Design review of a nanobody against an SOS-response transcriptional repressor

The starting design was a 119-residue nanobody, modelled with all three of its binding loops (CDR1, CDR2 and CDR3) against a mostly helical patch of an SOS-response transcriptional repressor. All structures here were predicted, and the binding outcomes were computed from them rather than measured.

Target sequence, possibly one domain of the repressor: MYSYLKGKIVERGMRQTIIADALGITPKSLGLKLAGKRDFKWDEVCLIQSRFFPDIDKDTLFMAAEERKGA

Starting nanobody: QVQLQESGGGLVQAGGSLRLSCAASGITSPPDNMAWYRQTPGKQRERIAIITQYRITGYVDSVKGRFTISRDDAKNTMYLQMNSLIPEDTAVYYCNLQFYYRLRVTEFWGRGTQVTVSS

This is the structural model for those sequences.
């Protein structure tokens, strides 16, 4: 679901486990969120962007392959 | 007690350059993020540059290509190289450190240093 974000994680040589640890969640939970099967909390979006992708705005970074439903 | 000391501000002609430094004391580990903010009177403080512990940087559009942030964790110091300065860059510049624990962030701020760019 979040193909852009998943692609950037791989492109920059990042491990999902490091991101999961920073968020305080399991790698399985992060995988579900990246697949779009579980929502990101706003604070998680902010942390990912701030700590790992400060050069990419949140709307671009969390762009889904198919449009997410509105709030 | 965490303390931040900015230096390198001052008066400079348009087109000139300045290098700001921020030295941190009282920290036990490198910050997760370090950032520079600036503020003009009557406006909100704006983050203009950020650098992560992984050395990934981000800039607001108004400074991209002109400003470069860097960090030296061995010296607990952050730098901002400011080139091609314009009068609109005139502001108080603040050093900011961020430490994350899970989703909570703790921030520390410097006292600020004045940068004045004359036309």
């Amino acid at each position: 679901m979040y193909s852009y974000l998943k692609g950037k994680i791989v492109e920059r040589g990042m491990r999902q486990t490091i991101i999961a640890d920073a968020l305080g969640i399991t790698p399985k939970s992060l995988g579900l969120k990246l697949a779009g099967k579980r929502d990101f909390k706003w604070d998680e979006v902010c942390l990912i962007q701030s700590r790992f992708f400060p050069d990419i705005d949140k709307d671009t970074l969390f762009m889904a392959a198919e449009e997410r439903k509105g709030a | 007690q965490v303390q931040l000391q900015e230096s390198g501000g001052g008066l400079v002609q348009a087109g000139g350059s300045l290098r700001l430094s921020c030295a941190a004391s009282g920290i036990t580990s490198p910050p997760d993020n370090m950032a520079w903010y600036r503020q003009t009177p009557g406006k909100q403080r704006e983050r203009i540059a950020i650098i992560t512990q992984y050395r990934i940087t981000g800039y607001v559009d108004s400074v991209k290509g002109r400003f470069t942030i860097s960090r030296d964790d061995a010296k607990n110091t952050m730098y901002l190289q400011m080139n091609s300065l314009i009068p609109e860059d005139t502001a108080v510049y603040y050093c900011n450190l961020q430490f994350y624990y899970r989703l909570r962030v703790t921030e520390f701020w410097g006292r600020g240093t004045q940068v004045t760019v004359s036309s």

Residues are numbered sequentially along each chain, not by an antibody scheme. In CDR1, Asp32 formed a salt bridge with target Arg51, and Asn33 hydrogen-bonded to the backbone and side chain of target Ser50. In CDR2, Ile50, Thr52 and Ile56 gathered around target Pro54, with Thr52 also meeting target Arg51 and Tyr54 resting on target Phe52. In CDR3, Tyr100 lay against target Leu47 and Arg51 and hydrogen-bonded to target Ser50, while Leu103 sat among target Leu23, Asp43, Glu44 and Leu47.

The first mutant changed the binder's threonine 52 to aspartate and arginine 102 to serine, and was expected to reduce affinity. Thr52 had rested on target Arg51 and Pro54, while Arg102 in CDR3 had grazed target Ala22, Gly24 and Leu47. The mutant could not be placed reliably, so its contacts offered no explanation. The starting design remained the current lead.

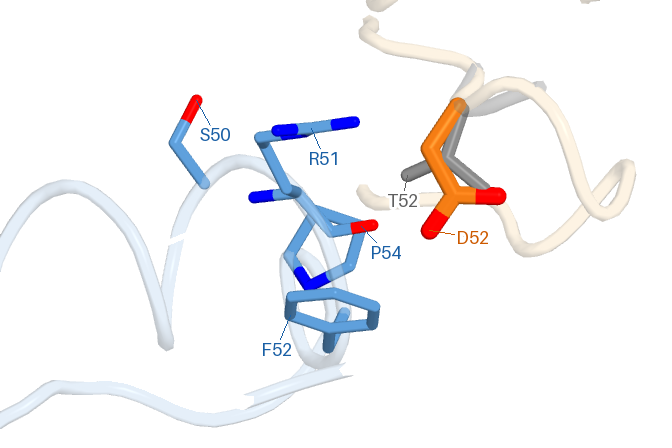
Threonine 52 to aspartate, overlaid on the earlier pose, with the old side chain gray, the new one orange, and target Ser50, Arg51, Phe52 and Pro54 blue. Throughout, dashed lines are the polar contacts of just the one model drawn; the text follows the consensus of the predictions, so the two can differ.

Aspartate 32 to glutamine with threonine 57 to glutamate was predicted to stabilize the complex. Binder Gln32 lay against target Arg51 in place of the salt bridge, and binder Gln53 gained a hydrogen bond to that arginine. Position 57 in CDR2 only skimmed target Pro54 and Asp55, before and after. The rearrangement around the arginine may have helped, though neither edit was tested alone. Both were carried forward.

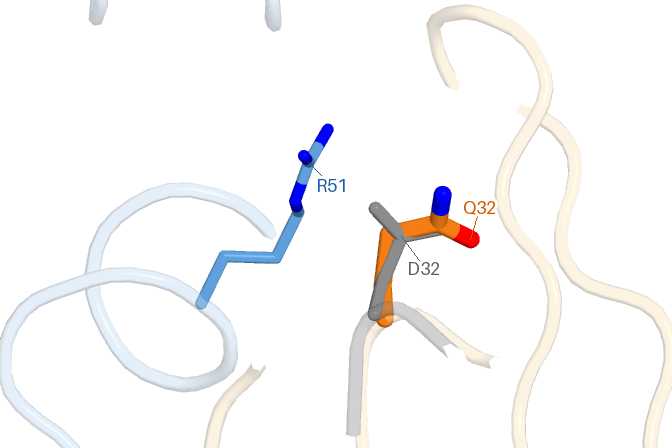
Aspartate 32 to glutamine, beside target Arg51.

Changing tyrosine 54 to tryptophan and arginine 102 to alanine was expected to give a much weaker binder. In the current lead, Tyr54 met target Phe52 and Arg102 leaned on target Gly24. No dependable pose emerged for the mutant. The larger ring may have fitted poorly, or alanine may have left CDR3 short of support. Neither edit was kept.

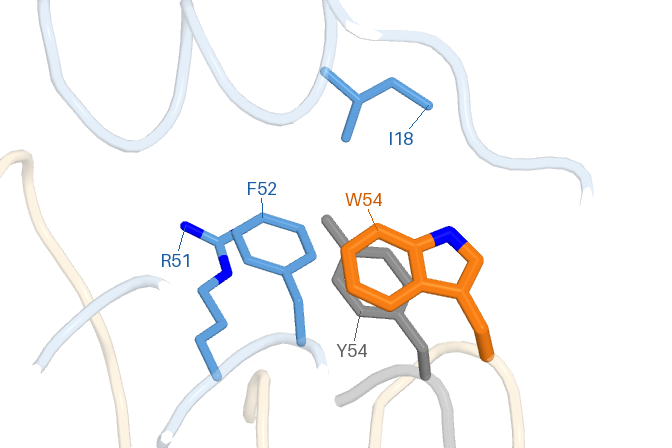
Tyrosine 54 to tryptophan, with target Ile18, Arg51 and Phe52.

Glutamine 53 to glutamate, made alone in CDR2, was expected to enhance affinity. Its hydrogen bond to target Arg51 became a salt bridge. Glutamate has nearly the same shape and reach as glutamine, so the gain probably came from placing a negative charge where the side chain already met the positive arginine. This mutant became the current lead.

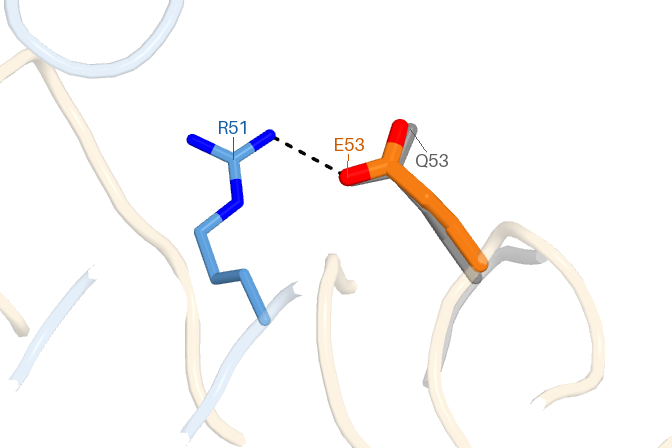
Glutamine 53 to glutamate, beside target Arg51.

Together, tyrosine 100 to phenylalanine and valine 105 to glutamate were predicted to destabilize the complex greatly. Binder Phe100 still covered target Leu47 and Arg51, but lacked the hydroxyl that had bonded to target Ser50. Position 105, also in CDR3, made no lasting target contact in either form. The missing hydrogen bond was the likeliest cause, although the new charge could have affected the loop. Both edits were dropped.

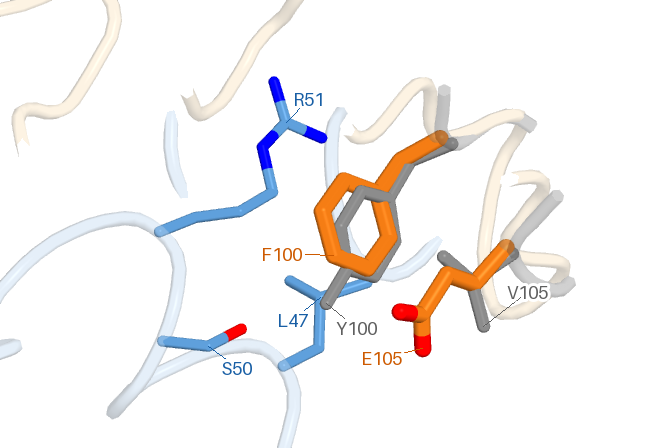
Tyrosine 100 to phenylalanine and valine 105 to glutamate, with target Leu47, Ser50 and Arg51.

The mutant combining threonine 52 to asparagine and arginine 102 to lysine was expected to be a stronger binder. Its Asn52 stayed against target Arg51 and Pro54 and added a hydrogen bond to the arginine's backbone. Its Lys102 remained on target Gly24 and engaged target Asp21 through a salt bridge and a backbone hydrogen bond. Nearby, binder Ile56 picked up target Asp55, while binder Ile50 eased away from target Pro54. Either edit's new polar contacts could have accounted for the gain, and both joined the current lead.

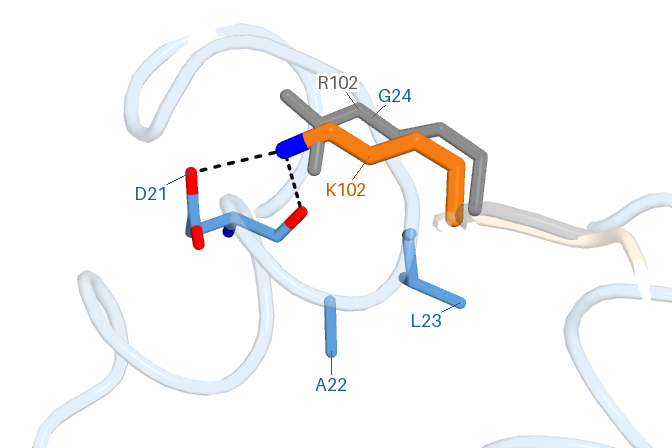
Arginine 102 to lysine, with target Asp21, Ala22, Leu23 and Gly24.

Returning glutamine 32 to aspartate while changing glutamate 53 to aspartate was expected to reduce affinity sharply. Binder Asp32 recovered its salt bridge with target Arg51, but binder Asp53, one carbon shorter than glutamate, no longer held any steady contact. This suggested that the bridge was worth more from position 53. The current lead was retained.

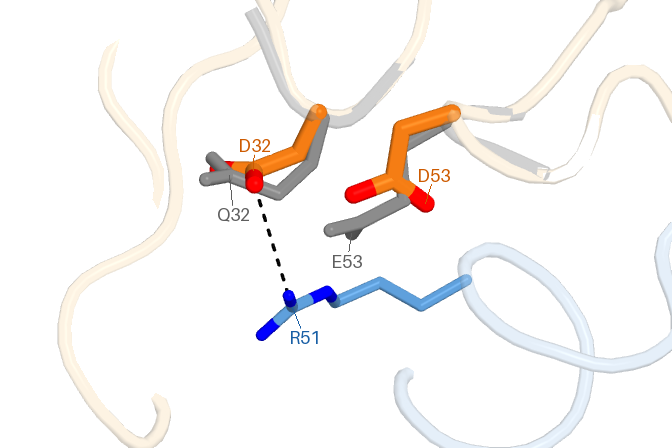
Glutamine 32 to aspartate and glutamate 53 to aspartate, around target Arg51.

On its own, isoleucine 56 to alanine was predicted to destabilize the complex severely. The alanine kept target Pro54 but lost target Asp55. Although binder Ile50 returned to the proline, binder Asn33 and Tyr100 each lost a hydrogen bond to target Ser50. Isoleucine's bulk therefore seemed to help seat the wider interface, and it was kept.

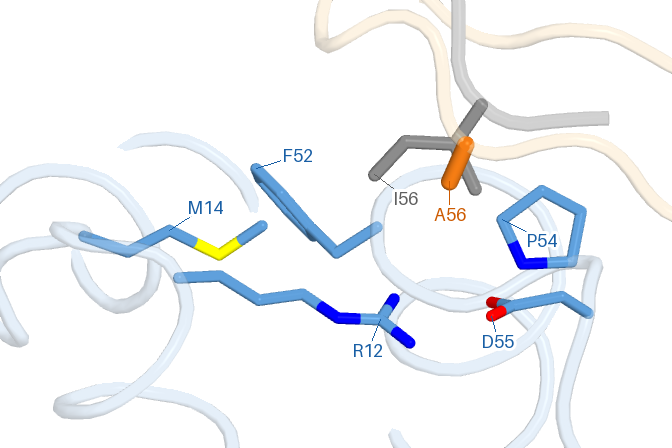
Isoleucine 56 to alanine, with target Arg12, Met14, Phe52, Pro54 and Asp55.

With asparagine 52 to histidine and glycine 58 to alanine, both in CDR2, the nanobody was expected to be a far weaker binder. Its Asn52 had bonded to the backbone of target Arg51, and its Gly58 had only brushed target Pro54 and Asp55. Crowding from the larger side chains was plausible, but the mutant's placement was too uncertain to show it. The pair was set aside.

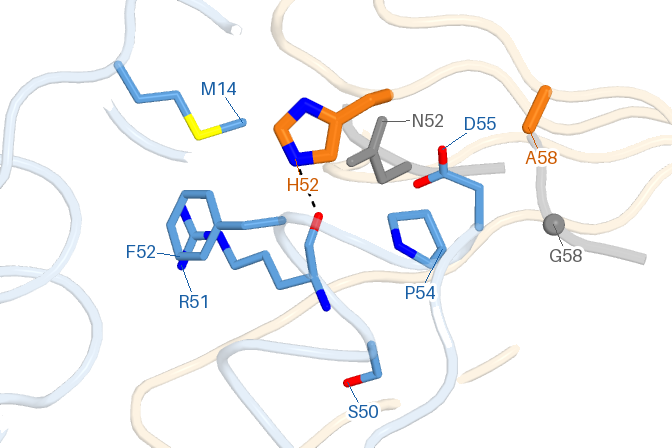
Asparagine 52 to histidine and glycine 58 to alanine, with target Arg51, Phe52, Pro54 and Asp55.

Pairing isoleucine 56 to leucine with glycine 58 to alanine was expected to reduce affinity greatly. Binder Leu56 stayed on target Pro54 but exchanged target Asp55 for target Arg12, and binder Ala58 settled against target Pro54 and Asp55. Added contact was thus no guarantee of improvement. The altered branching or the extra methyl may have disturbed the fit against this target loop, and neither was adopted.

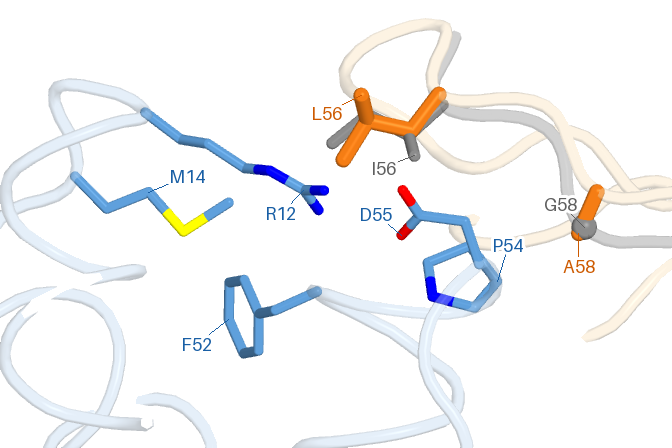
Isoleucine 56 to leucine and glycine 58 to alanine, with target Arg12, Pro54 and Asp55.

For asparagine 33 to glycine with glutamate 53 to histidine, the prediction was a much less stable complex. No trustworthy pose was found. Glycine removed the side chain at a position that had hydrogen-bonded to target Ser50, and histidine could not supply the negative charge that had paired with target Arg51. Either loss might have been enough, and the current lead stood.

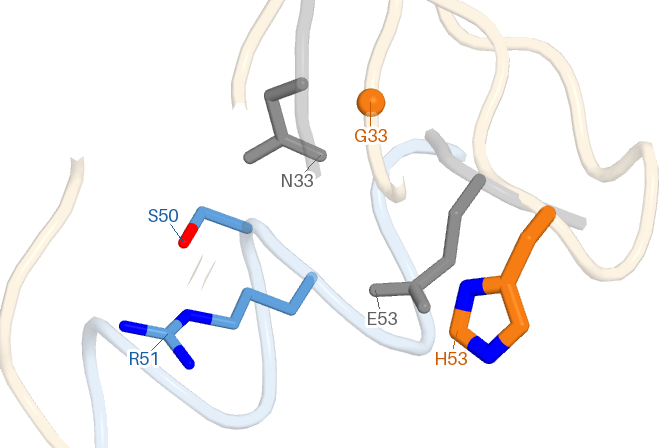
Asparagine 33 to glycine and glutamate 53 to histidine, with target Ser50 and Arg51.

Glutamate 53 to aspartate plus glycine 58 to serine was expected to make a much weaker binder. Binder Asp53 again fell out of contact with target Arg51. Binder Ser58 lay against target Pro54 and Asp55 and bonded to the proline's backbone, and binder Ile50 regained that proline. However, binder Asn33 and Tyr100 each lost a hydrogen bond to target Ser50, and binder Lys102 left target Gly24. The gains at the target loop apparently could not offset these losses, and both edits were discarded.

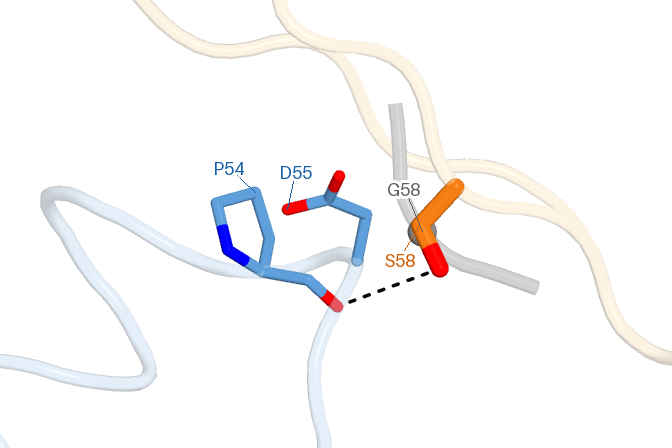
Glycine 58 to serine, beside target Pro54 and Asp55.

Changing tyrosine 54 to phenylalanine and tyrosine 100 to arginine was predicted to destabilize the complex strongly. Binder Phe54 preserved the contact with target Phe52. Binder Arg100 kept target Leu47 and a hydrogen bond to target Ser50 but lost target Arg51, while binder Asn33 lost its bond to the serine's side chain. Replacing an aromatic ring with a positive charge beside the target's arginine seemed the more likely problem. Neither edit went forward.

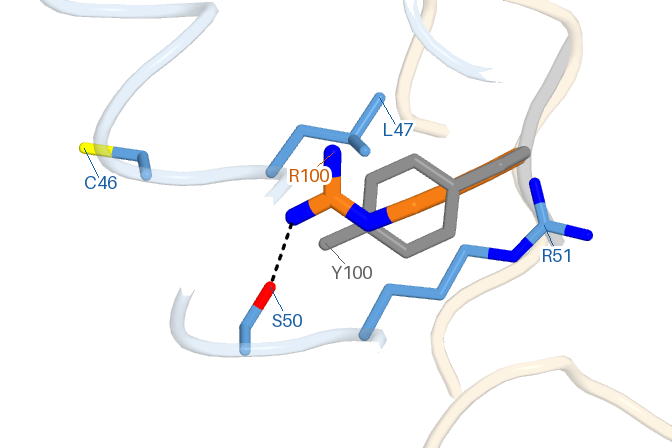
Tyrosine 100 to arginine, with target Cys46, Leu47, Ser50 and Arg51.

Isoleucine 56 to leucine with leucine 103 to histidine was expected to reduce affinity steeply. Binder Ile56 had covered target Pro54 and Asp55, and binder Leu103 had nestled among target Leu23, Asp43, Glu44 and Leu47. The mutant had no reliable pose. A polar ring may have suited the two target leucines poorly, but the edit at position 56 had already appeared in an unfavorable pair and could have contributed. The current lead was unchanged.

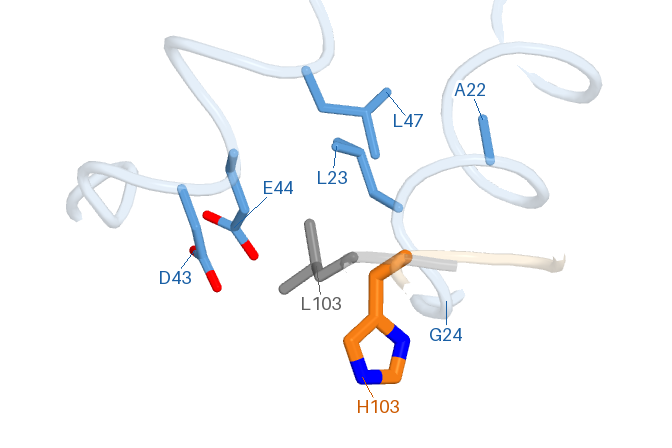
Leucine 103 to histidine, with target Leu23, Asp43, Glu44 and Leu47.

The single edit of isoleucine 50 to valine was expected to yield a weaker binder. In the current lead, Ile50 only grazed target Ser50 and Pro54, whereas the smaller valine sat against the proline. The contacts did not explain the result, and isoleucine stayed.

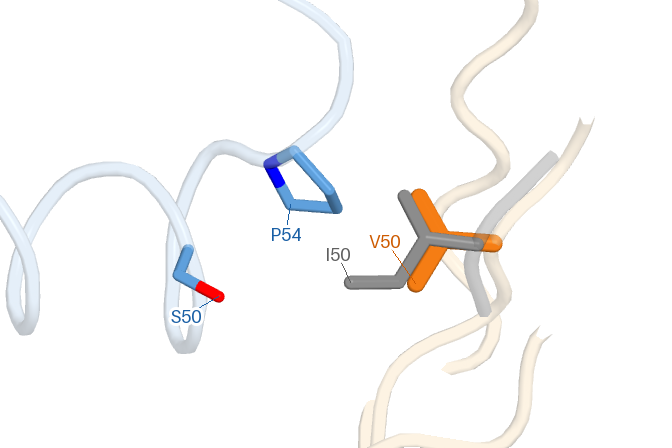
Isoleucine 50 to valine, with target Ser50 and Pro54.

Reverting asparagine 52 to threonine alongside tyrosine 101 to arginine was predicted to destabilize the complex. Binder Thr52 still met target Arg51 and Pro54, but without the backbone hydrogen bond. Binder Ile50 regained target Pro54 and binder Ile56 lost target Asp55, reversing the earlier shift. Position 101 in CDR3 had no persistent target contact either way, so the result supported a role for asparagine without isolating it. Neither edit was retained.

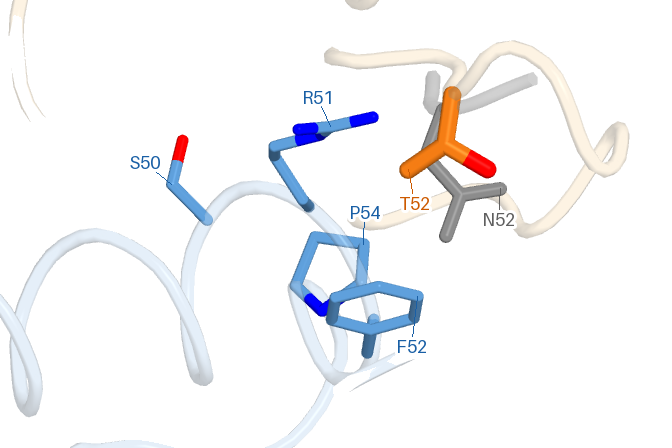
Asparagine 52 to threonine, with target Ser50, Arg51, Phe52 and Pro54.

A mutant carrying asparagine 52 to leucine and isoleucine 56 to alanine was expected to be a far weaker binder. Its Leu52 lay on target Phe52 and Pro54, with no bond to target Arg51, and its Ala56 lost steady contact. Binder Gln32 left target Arg51, binder Asn33 traded target Ser50 for that arginine's backbone, and binder framework residue Arg47 met target Pro54 and bonded to its backbone. The interface appeared to have slipped, though the alanine had been damaging even alone. Both edits were rejected.

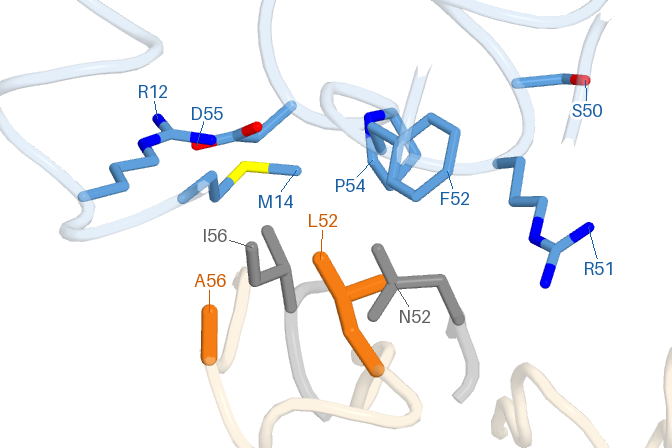
Asparagine 52 to leucine and isoleucine 56 to alanine, with target Ser50, Arg51, Phe52, Pro54 and Asp55.

Asparagine 52 to arginine, by itself, was expected to reduce affinity greatly. Asparagine had fitted against target Arg51 and Pro54 while bonding to the backbone, and the mutant could not be positioned with confidence. A long, positive side chain was probably too bulky here and may have been repelled by the target's arginine. The edit was not kept.

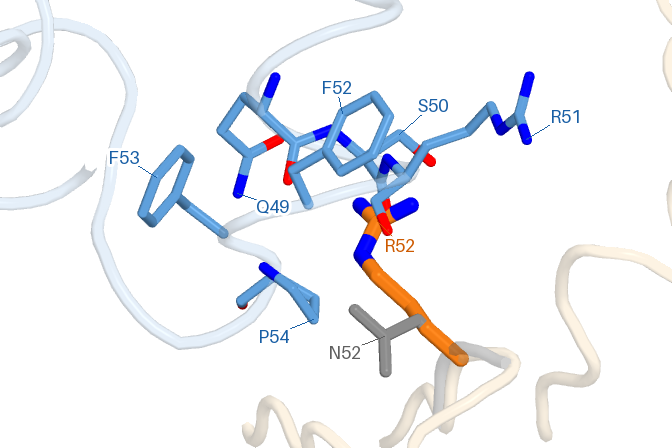
Asparagine 52 to arginine, overlaid on the earlier pose, with target Ser50, Arg51, Phe52 and Pro54.

The best design overall carried aspartate 32 to glutamine, threonine 52 to asparagine, glutamine 53 to glutamate, threonine 57 to glutamate and arginine 102 to lysine. It was expected to be a much stronger binder than the starting design, and its interface was predicted with moderate confidence.

Final nanobody: QVQLQESGGGLVQAGGSLRLSCAASGITSPPQNMAWYRQTPGKQRERIAIINEYRIEGYVDSVKGRFTISRDDAKNTMYLQMNSLIPEDTAVYYCNLQFYYKLRVTEFWGRGTQVTVSS

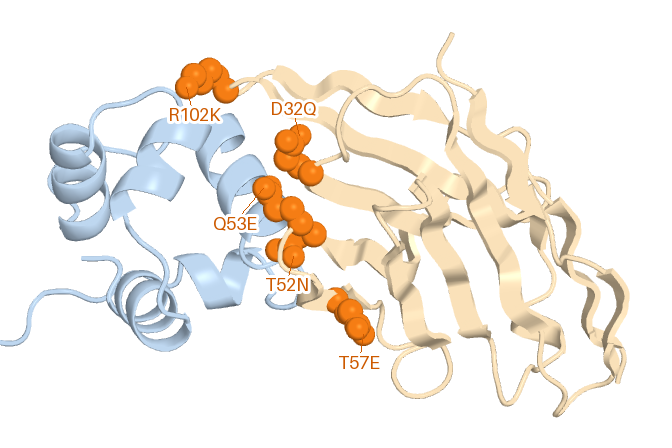
The whole final complex, with the target pale blue, the binder pale orange, and side chains that differ from the start as orange spheres.

The predictions favored a binder built around target Ser50, Arg51 and Pro54. Single edits gave the clearest support to glutamate at binder position 53, charged and long enough to reach the arginine, and to isoleucine at positions 56 and 50, near the proline. Paired edits suggested keeping binder Asn33 and Tyr100 as hydrogen-bond partners for the serine, with a neutral Gln32 against the arginine and a compact Asn52 bonding to its backbone. Around this core, the favored design placed aromatic Tyr54 on target Phe52, positive Lys102 by target Asp21, and nonpolar Leu103 against target Leu23 and Leu47.

The predictions disfavored arginine at binder position 52 and smaller side chains at 50 and 56. With less certainty about the individual edit, they also argued against shortening the acid at 53, adding a side chain at 58, and replacing the tyrosine at 100. New contacts near target Pro54 were never favored when they came with the loss of hydrogen bonds to target Ser50.